Biochemist: The target is a MarR family transcriptional regulator from Jonesia: MNERARPQSTTQHAHVTVSLHHIVALIDAYADARLTADFGVSFSEYHVIAVLFDEEPTDVTGLASCLGISKAAVSKRLPSLVRSGLVTTNPDPDHGRRILITLTDQARAIVAQAAPQLEAEFHNTLADSGVDLTHLNTDLTRLIAILERTMTPQGEHS

The starting minibinder is: SEEERAEAFLEALLEFSQGMLEKGYDIDKVEKLFKQQVKIYSEMNADDEVVRKGDERFSEFRRRQ

A model of the two together, with the target as the first chain:
């Protein structure tokens, strides 16, 4: 009898987490395709300039923290971002080897145009779907808050 | 290390790929999404090697299906 205490609930939870990851993957792929086609930037380039739009000027350490990647990865990416005309780097002679990163006017224009366009396209895609985005966002926000309270982030001790 | 992070990423992504197959998604569609996520990770982290490792790992994963 008690052998039955498990599978249905666990299976439903596993499907939700797979579905959430699948949705993010689909959104990322959609955004990458649209950003490339309409603005000539990849999703990963867009992510950097969108973060900088809110956080500039920042240094390599600050940008790495905001993006959740290593300082080494940021440092490796900077030359191509400069070559693409998306960012400018300026040494800070008063702070040793500190590099300040700011957006170019081109990158500012991309973020200002792309962010509302992508949001509108997402909403329009779902407009007649029967999905209530307000309730969905409420539930997702609540889930985020619960998970942040009850789960220890990876690397908390390191 | 960057190598350990990339391996952890690929392991997690293969686990989600398995979950998608268990939900009945087509393996060719799963592979397309897997490769797209590896491409984004590669670009975000400036890690070109993860693309080659990802292709190898998914080929092995596919053979086990």
């Amino acid at each position: 009898m008690n052998e039955r205490a498990r599978p249905q609930s666990t299976t439903q939870h596993a499907h939700v987490t797979v579905s959430l990851h699948h949705i993010v993957a689909l959104i990322d792929a959609y955004a990458d395709a649209r950003l490339t086609a309409d603005f000539g930037v990849s999703f990963s380039e867009y992510h950097v300039i969108a973060v900088l739009f809110d956080e500039e000027p920042t240094d390599v350490t600050g940008l790495a923290s905001c993006l959740g990647i290593s300082k080494a990865a940021v440092s490796k990416r900077l030359p191509s971002l400069v070559r693409s005309g998306l960012v400018t780097t300026n040494p800070d002679p008063d702070h040793g080897r500190r590099i300040l990163i700011t957006l170019t006017d081109q990158a500012r224009a991309i973020v200002a145009q792309a962010a509302p366009q992508l949001e509108a396209e997402f909403h329009n895609t779902l407009a007649d779907s029967g999905v209530d985005l307000t309730h969905l966002n409420t539930d997702l926000t609540r889930l985020i808050a619960i998970l942040e309270r009850t789960m220890t982030p990876q690397g908390e001790h390191s | 290390s960057e190598e350990e992070r990339a391996e952890a990423f690929l392991e997690a992504l293969l686990e989600f790929s398995q979950g998608m197959l268990e939900k009945g998604y087509d393996i060719d569609k799963v592979e397309k999404l897997f490769k797209q996520q590896v491409k984004i990770y590669s670009e975000m982290n400036a890690d070109d090697e993860v693309v080659r490792k990802g292709d190898e790992r998914f080929s092995e994963f596919r053979r086990r299906q």

Structural biologist: All structures and binding outcomes here are computed, with no measured affinities behind them.

Biochemist: Take Y25→Q with A46→L. Binder loop residue Y25 lies against target H22 and hydrogen-bonds to it; A46, in the next loop, touches target K76.

Structural biologist: Predicted binding is weaker, and the mutant has no reliable placement. Losing the ring or crowding the loop could be responsible.

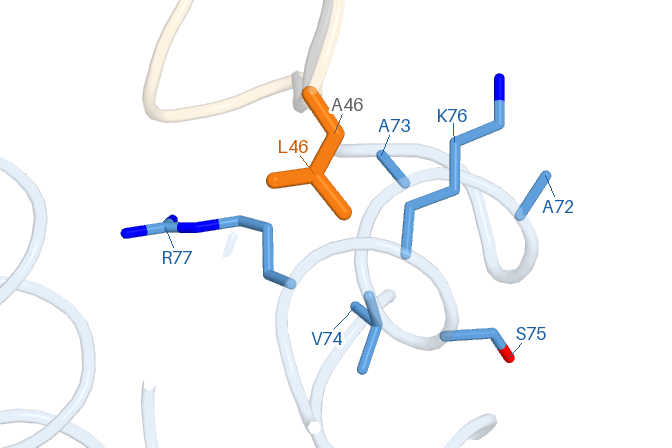
A46→L near target K76 and R77, overlaid on the earlier pose, with old side chain gray, new orange and target blue. Each close-up shows one of several predicted models, with close polar atoms joined by dashes; the discussion ignores those that don't recur across predictions.

Biochemist: What about F16→L and I40→N? F16, in the binder's first helix, meets target H21; I40, in its second, meets target D28 and F43.

Structural biologist: This mutant is less likely to bind, by the model. Its pose is uncertain, but both edits plausibly sacrifice nonpolar contact.

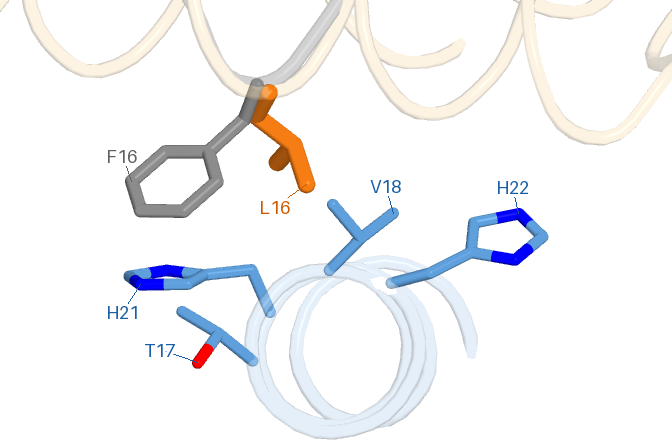
F16→L beside target V18 and H21.

Biochemist: And R5→E with Y25→H? Binder R5 only grazes target S70, while Y25 sits on target H22.

Structural biologist: Predicted binding is stronger, making this the parent sequence. Binder E5 makes no lasting contact, H25 rests on target H22 without the hydrogen bond, and binder F16 gains target V18. A ring may suffice at 25, though neither edit is isolated.

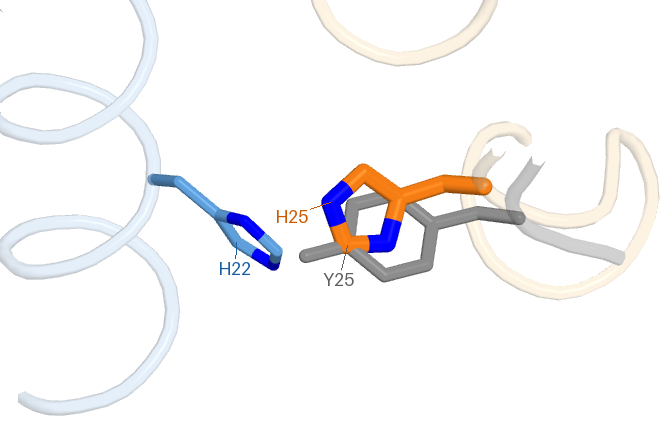
Y25→H beside target H22.

Biochemist: G19→M and E43→Q? Binder G19 brushes target V18. Binder E43, in the second helix, hydrogen-bonds to target S44 and, through backbone, R77, but lies near the like-charged D32.

Structural biologist: The model rates binding less likely and finds no dependable pose. Any relief from charge repulsion may be outweighed by methionine's bulk.

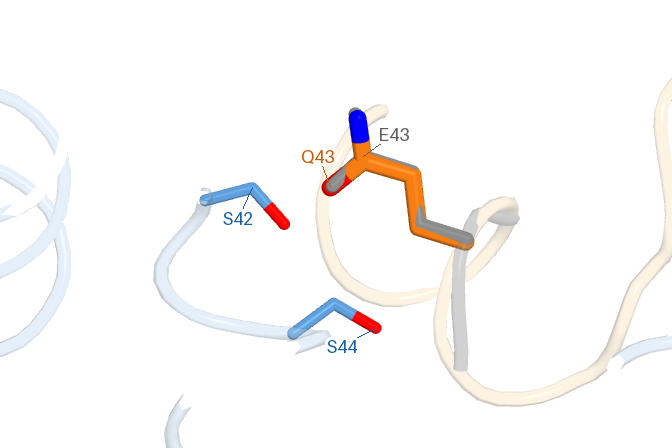
E43→Q beside target S42 and S44.

Biochemist: Consider F16→I and K23→F. Binder F16 covers target V18 and H21; K23, on the same helix, touches target H15 and V18 and hydrogen-bonds to S19.

Structural biologist: Predicted binding weakens. Binder I16 keeps only target H21, and F23 only target H15. Binder E43 leaves target D32, but losing V18 and the S19 bond probably matters more.

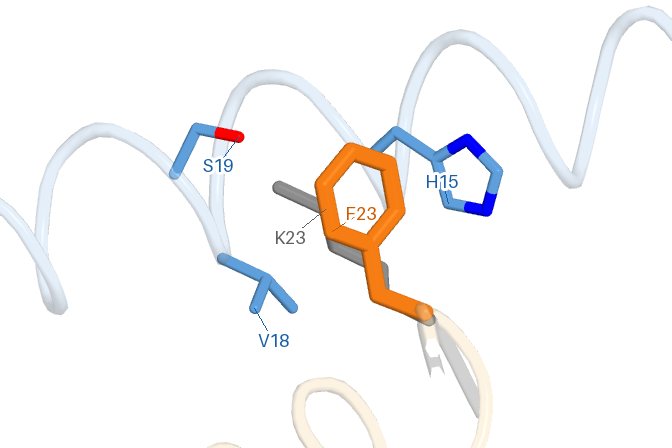
K23→F beside target H15, V18 and S19.

Biochemist: What if K23→R accompanies E43→V, changing the binder's hydrogen-bond partners for target S19 and S44?

Structural biologist: Binding becomes far less likely, by the model, with no trustworthy pose. Valine cannot form a side-chain hydrogen bond and suits helices poorly; arginine's share is unclear.

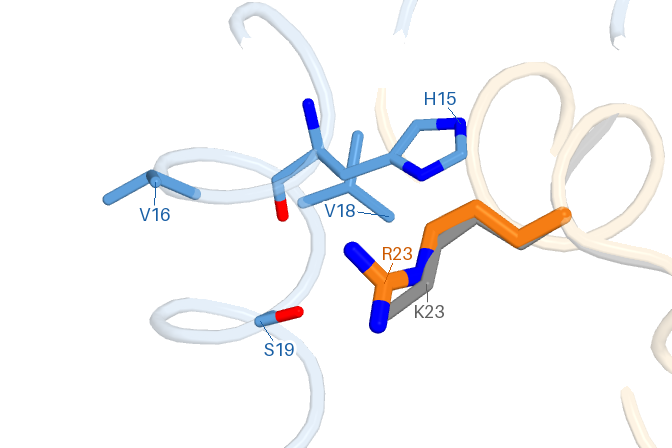
K23→R near target H15, V18 and S19, overlaid on the earlier pose.

Biochemist: How about L33→T and E43→S? L33, in the binder's second helix, meets target L26, and E43 reaches target S44.

Structural biologist: Predicted binding is much weaker, and the placement is unresolved. These shorter side chains may fall short of their partners.

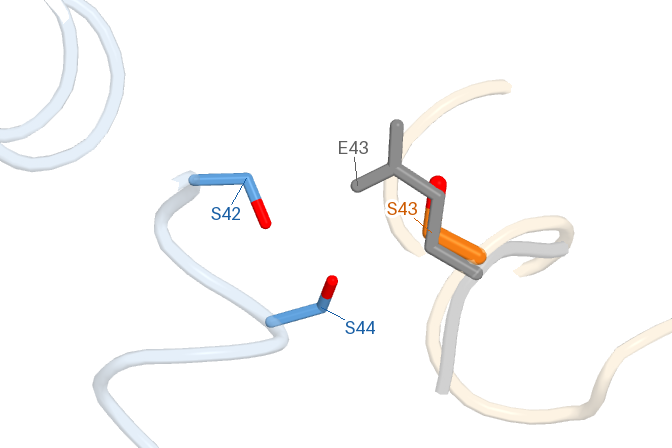
E43→S beside target S42 and S44.

Biochemist: E2→Y with L33→M? Binder E2 forms a salt bridge with target K76, and L33 leans on target L26.

Structural biologist: This one is much less likely to bind, by the model. No convincing pose emerges, though tyrosine cannot keep that salt bridge, and methionine may fit less snugly than leucine.

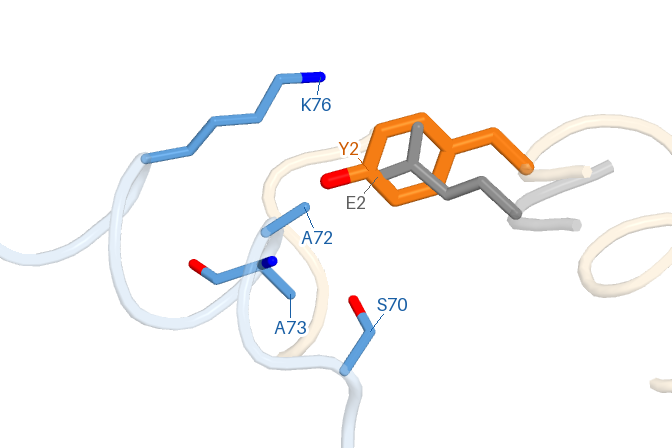
E2→Y near target A73 and K76.

Biochemist: Then K23→Y and L33→I? Binder K23 spans target H15, V18 and S19, with L33 against target L26.

Structural biologist: The prediction is weaker binding. Binder Y23 retains only target H15, and I33 merely skims target H22, A25 and L26. Binder H25 gains a hydrogen bond to target H22, apparently too little to offset the looser fit.

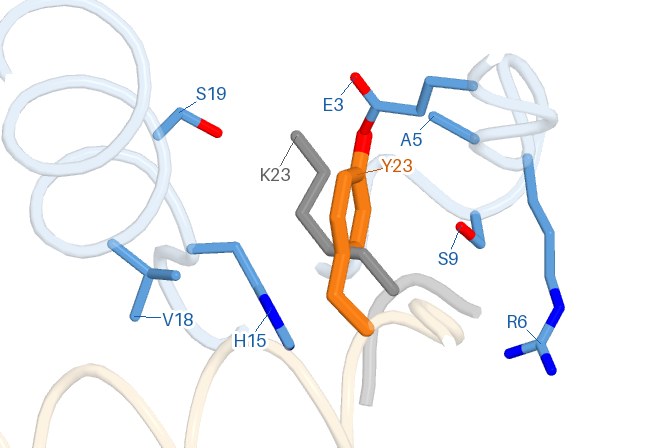
K23→Y beside target H15, V18 and S19.

Biochemist: And L21→A with K23→I? Binder L21 has no persistent target contact, whereas K23 hydrogen-bonds to target S19.

Structural biologist: By the model, it is less likely to bind. Binder A21 stays off the interface, and I23 just brushes target V18. Lost reach and hydrogen bonding are plausible causes, though alanine could also affect the fold.

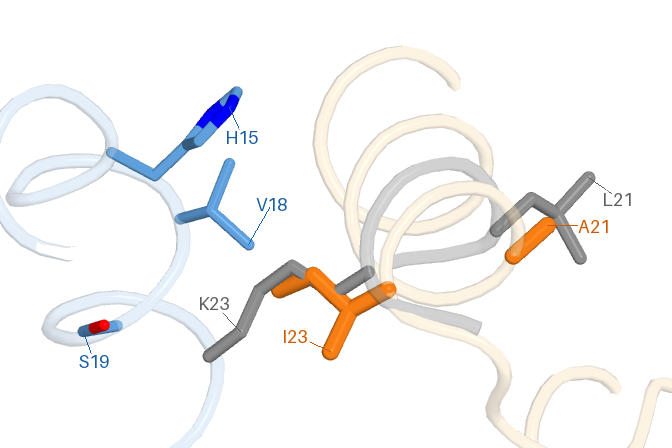
K23→I and L21→A, with target H15, V18 and S19.

Biochemist: What of L13→E and K23→Q? L13, in the binder's first helix, grazes target H21; K23 contacts target H15, V18 and S19.

Structural biologist: Predicted binding is far stronger, and this becomes the parent sequence. Binder Q23 keeps target V18 and the S19 hydrogen bond, E13 still only grazes target H21, and binder L33 gains target A25. A neutral amide may suit this patch, but the contacts hardly explain so large a gain.

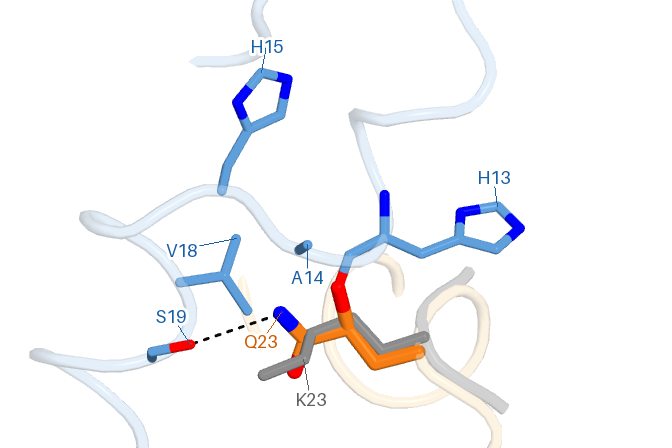
K23→Q beside target H15, V18 and S19.

Biochemist: M20→E and M44→L? Binder M20 rests on target H22; M44, ending the second helix, nestles among target S44, H47, L67 and I69.

Structural biologist: The mutant is far less likely to bind, by the model. Binder E20 touches target V18 and H22, while L44 loses target L67 and makes only glancing contacts. Leucine probably lacks methionine's reach, and partly burying glutamate may also cost.

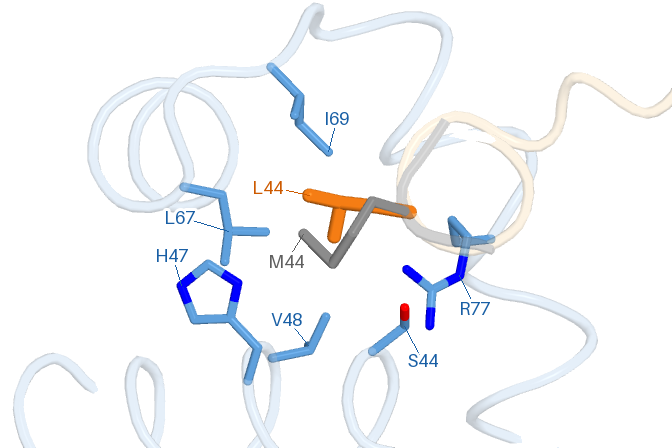
M44→L among target S44, H47, L67 and I69.

Biochemist: Suppose F16→K joins E22→P. Binder F16 lies across target V18 and H21; E22 has no consistent partner.

Structural biologist: Predicted binding drops sharply, leaving no credible pose. Lysine puts charge where a ring sat, and proline may disrupt the first helix.

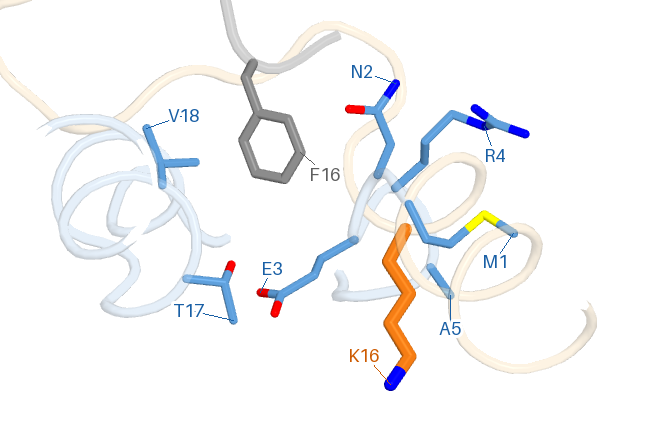
F16→K near target T17 and V18, overlaid on the earlier pose.

Biochemist: E15→Y and F16→Y? Binder E15 makes no regular target contact, and F16 meets target V18 and H21.

Structural biologist: It is more likely to bind, by the model, and takes over as the parent sequence. Binder Y16 preserves both contacts, while Y15 finds no steady partner. That fits a preference for a ring at 16, without explaining the improvement.

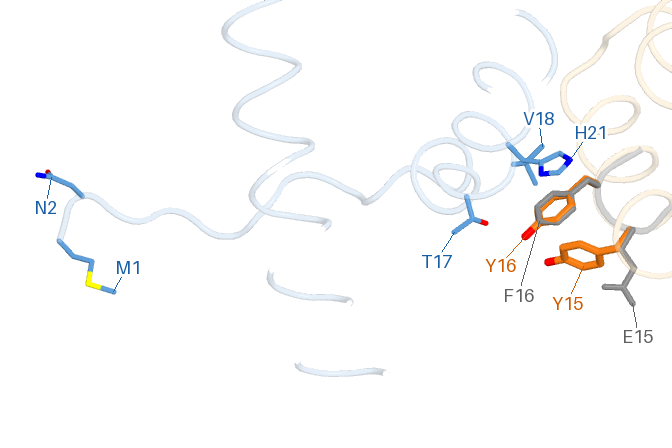
F16→Y and E15→Y, with target T17, V18 and H21.

Biochemist: What about Q36→N and E43→F? Binder Q36 touches target A29 and hydrogen-bonds to D32. Binder E43 bonds to target S44 and R77, still near D32's negative charge.

Structural biologist: Predicted binding strengthens, so both edits enter the parent sequence. Binder N36 keeps only target A29. Binder F43 lies against target S44, E45 and R77, retaining the backbone bond. Binder Q37 and S42 gain hydrogen bonds to target D28 and R77 respectively, and binder M44 reaches target V48. Since glutamine, valine and serine at 43 appeared in weaker mutants, ring contact may matter beyond removing the charge.

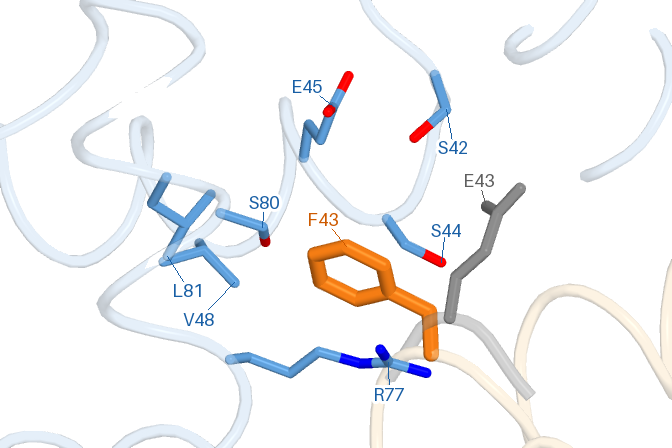
E43→F beside target S44, E45 and R77.

Biochemist: And E13→M with F43→G? Binder E13 now hydrogen-bonds to target H21, and binder F43 covers target S44, E45 and R77.

Structural biologist: Binding is less likely, by the model. Binder M13 touches target H21 without bonding, and G43 keeps only the backbone bond to target R77. Binder N36 gains a bond to target D32, but binder S42 and A46 lose target R77, and M44 loses target V48. The ring probably helps seat this region, though the lost H21 bond may count too.

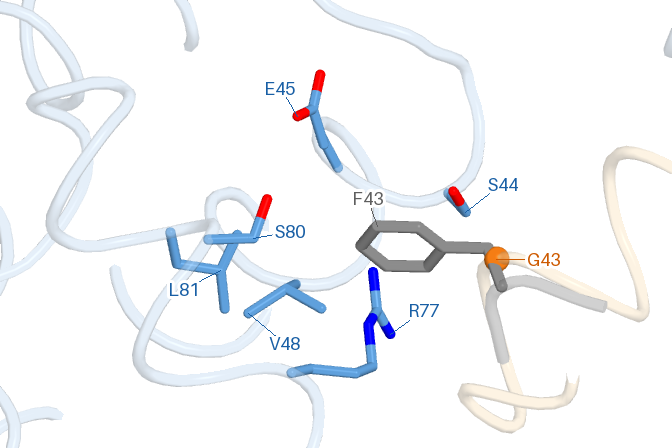
F43→G beside target S44, E45 and R77.

Biochemist: Which design is best overall?

Structural biologist: The one carrying R5→E, L13→E, E15→Y, F16→Y, K23→Q, Y25→H, Q36→N and E43→F, with far stronger predicted binding than the start: SEEEEAEAFLEAELYYSQGMLEQGHDIDKVEKLFKNQVKIYSFMNADDEVVRKGDERFSEFRRRQ

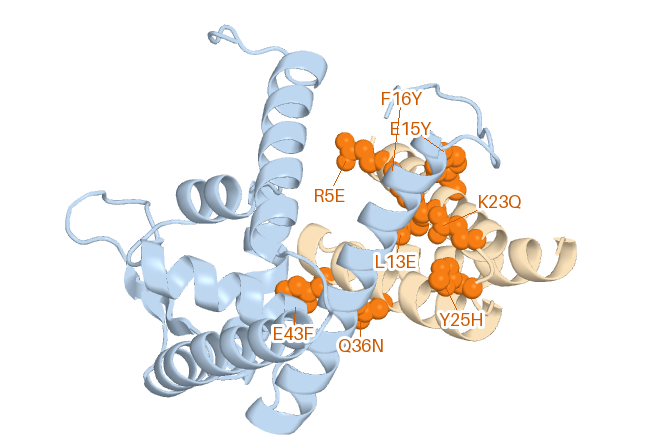
The final complex, target pale blue and binder pale orange, with side chains that differ from the start as orange spheres.

Biochemist: So what does this target want?

Structural biologist: Along target H15 to L26, the predictions favor binder rings at 16 and 25, methionine at 20, leucine at 33, and hydrogen-bonding E13 and Q23, the latter finally bonding to target H15. Around target D28 and D32, the best design uses binder Q37 for a hydrogen bond, K39 for a salt bridge and I40 for nonpolar contact. Beyond that, the predictions favor binder F43 against target S44, E45 and R77, and a long M44 reaching target V48, L67 and I69. Binder A46 touches target K76, and D48 pairs with target R77.

Since the edits came in pairs, individual preferences are inferences. The predictions argue against nonaromatic residues at binder position 16, hydrophobic ones or arginine at 23, small ones at 43, proline in the first helix, and replacing L33 or M44 even with similar side chains.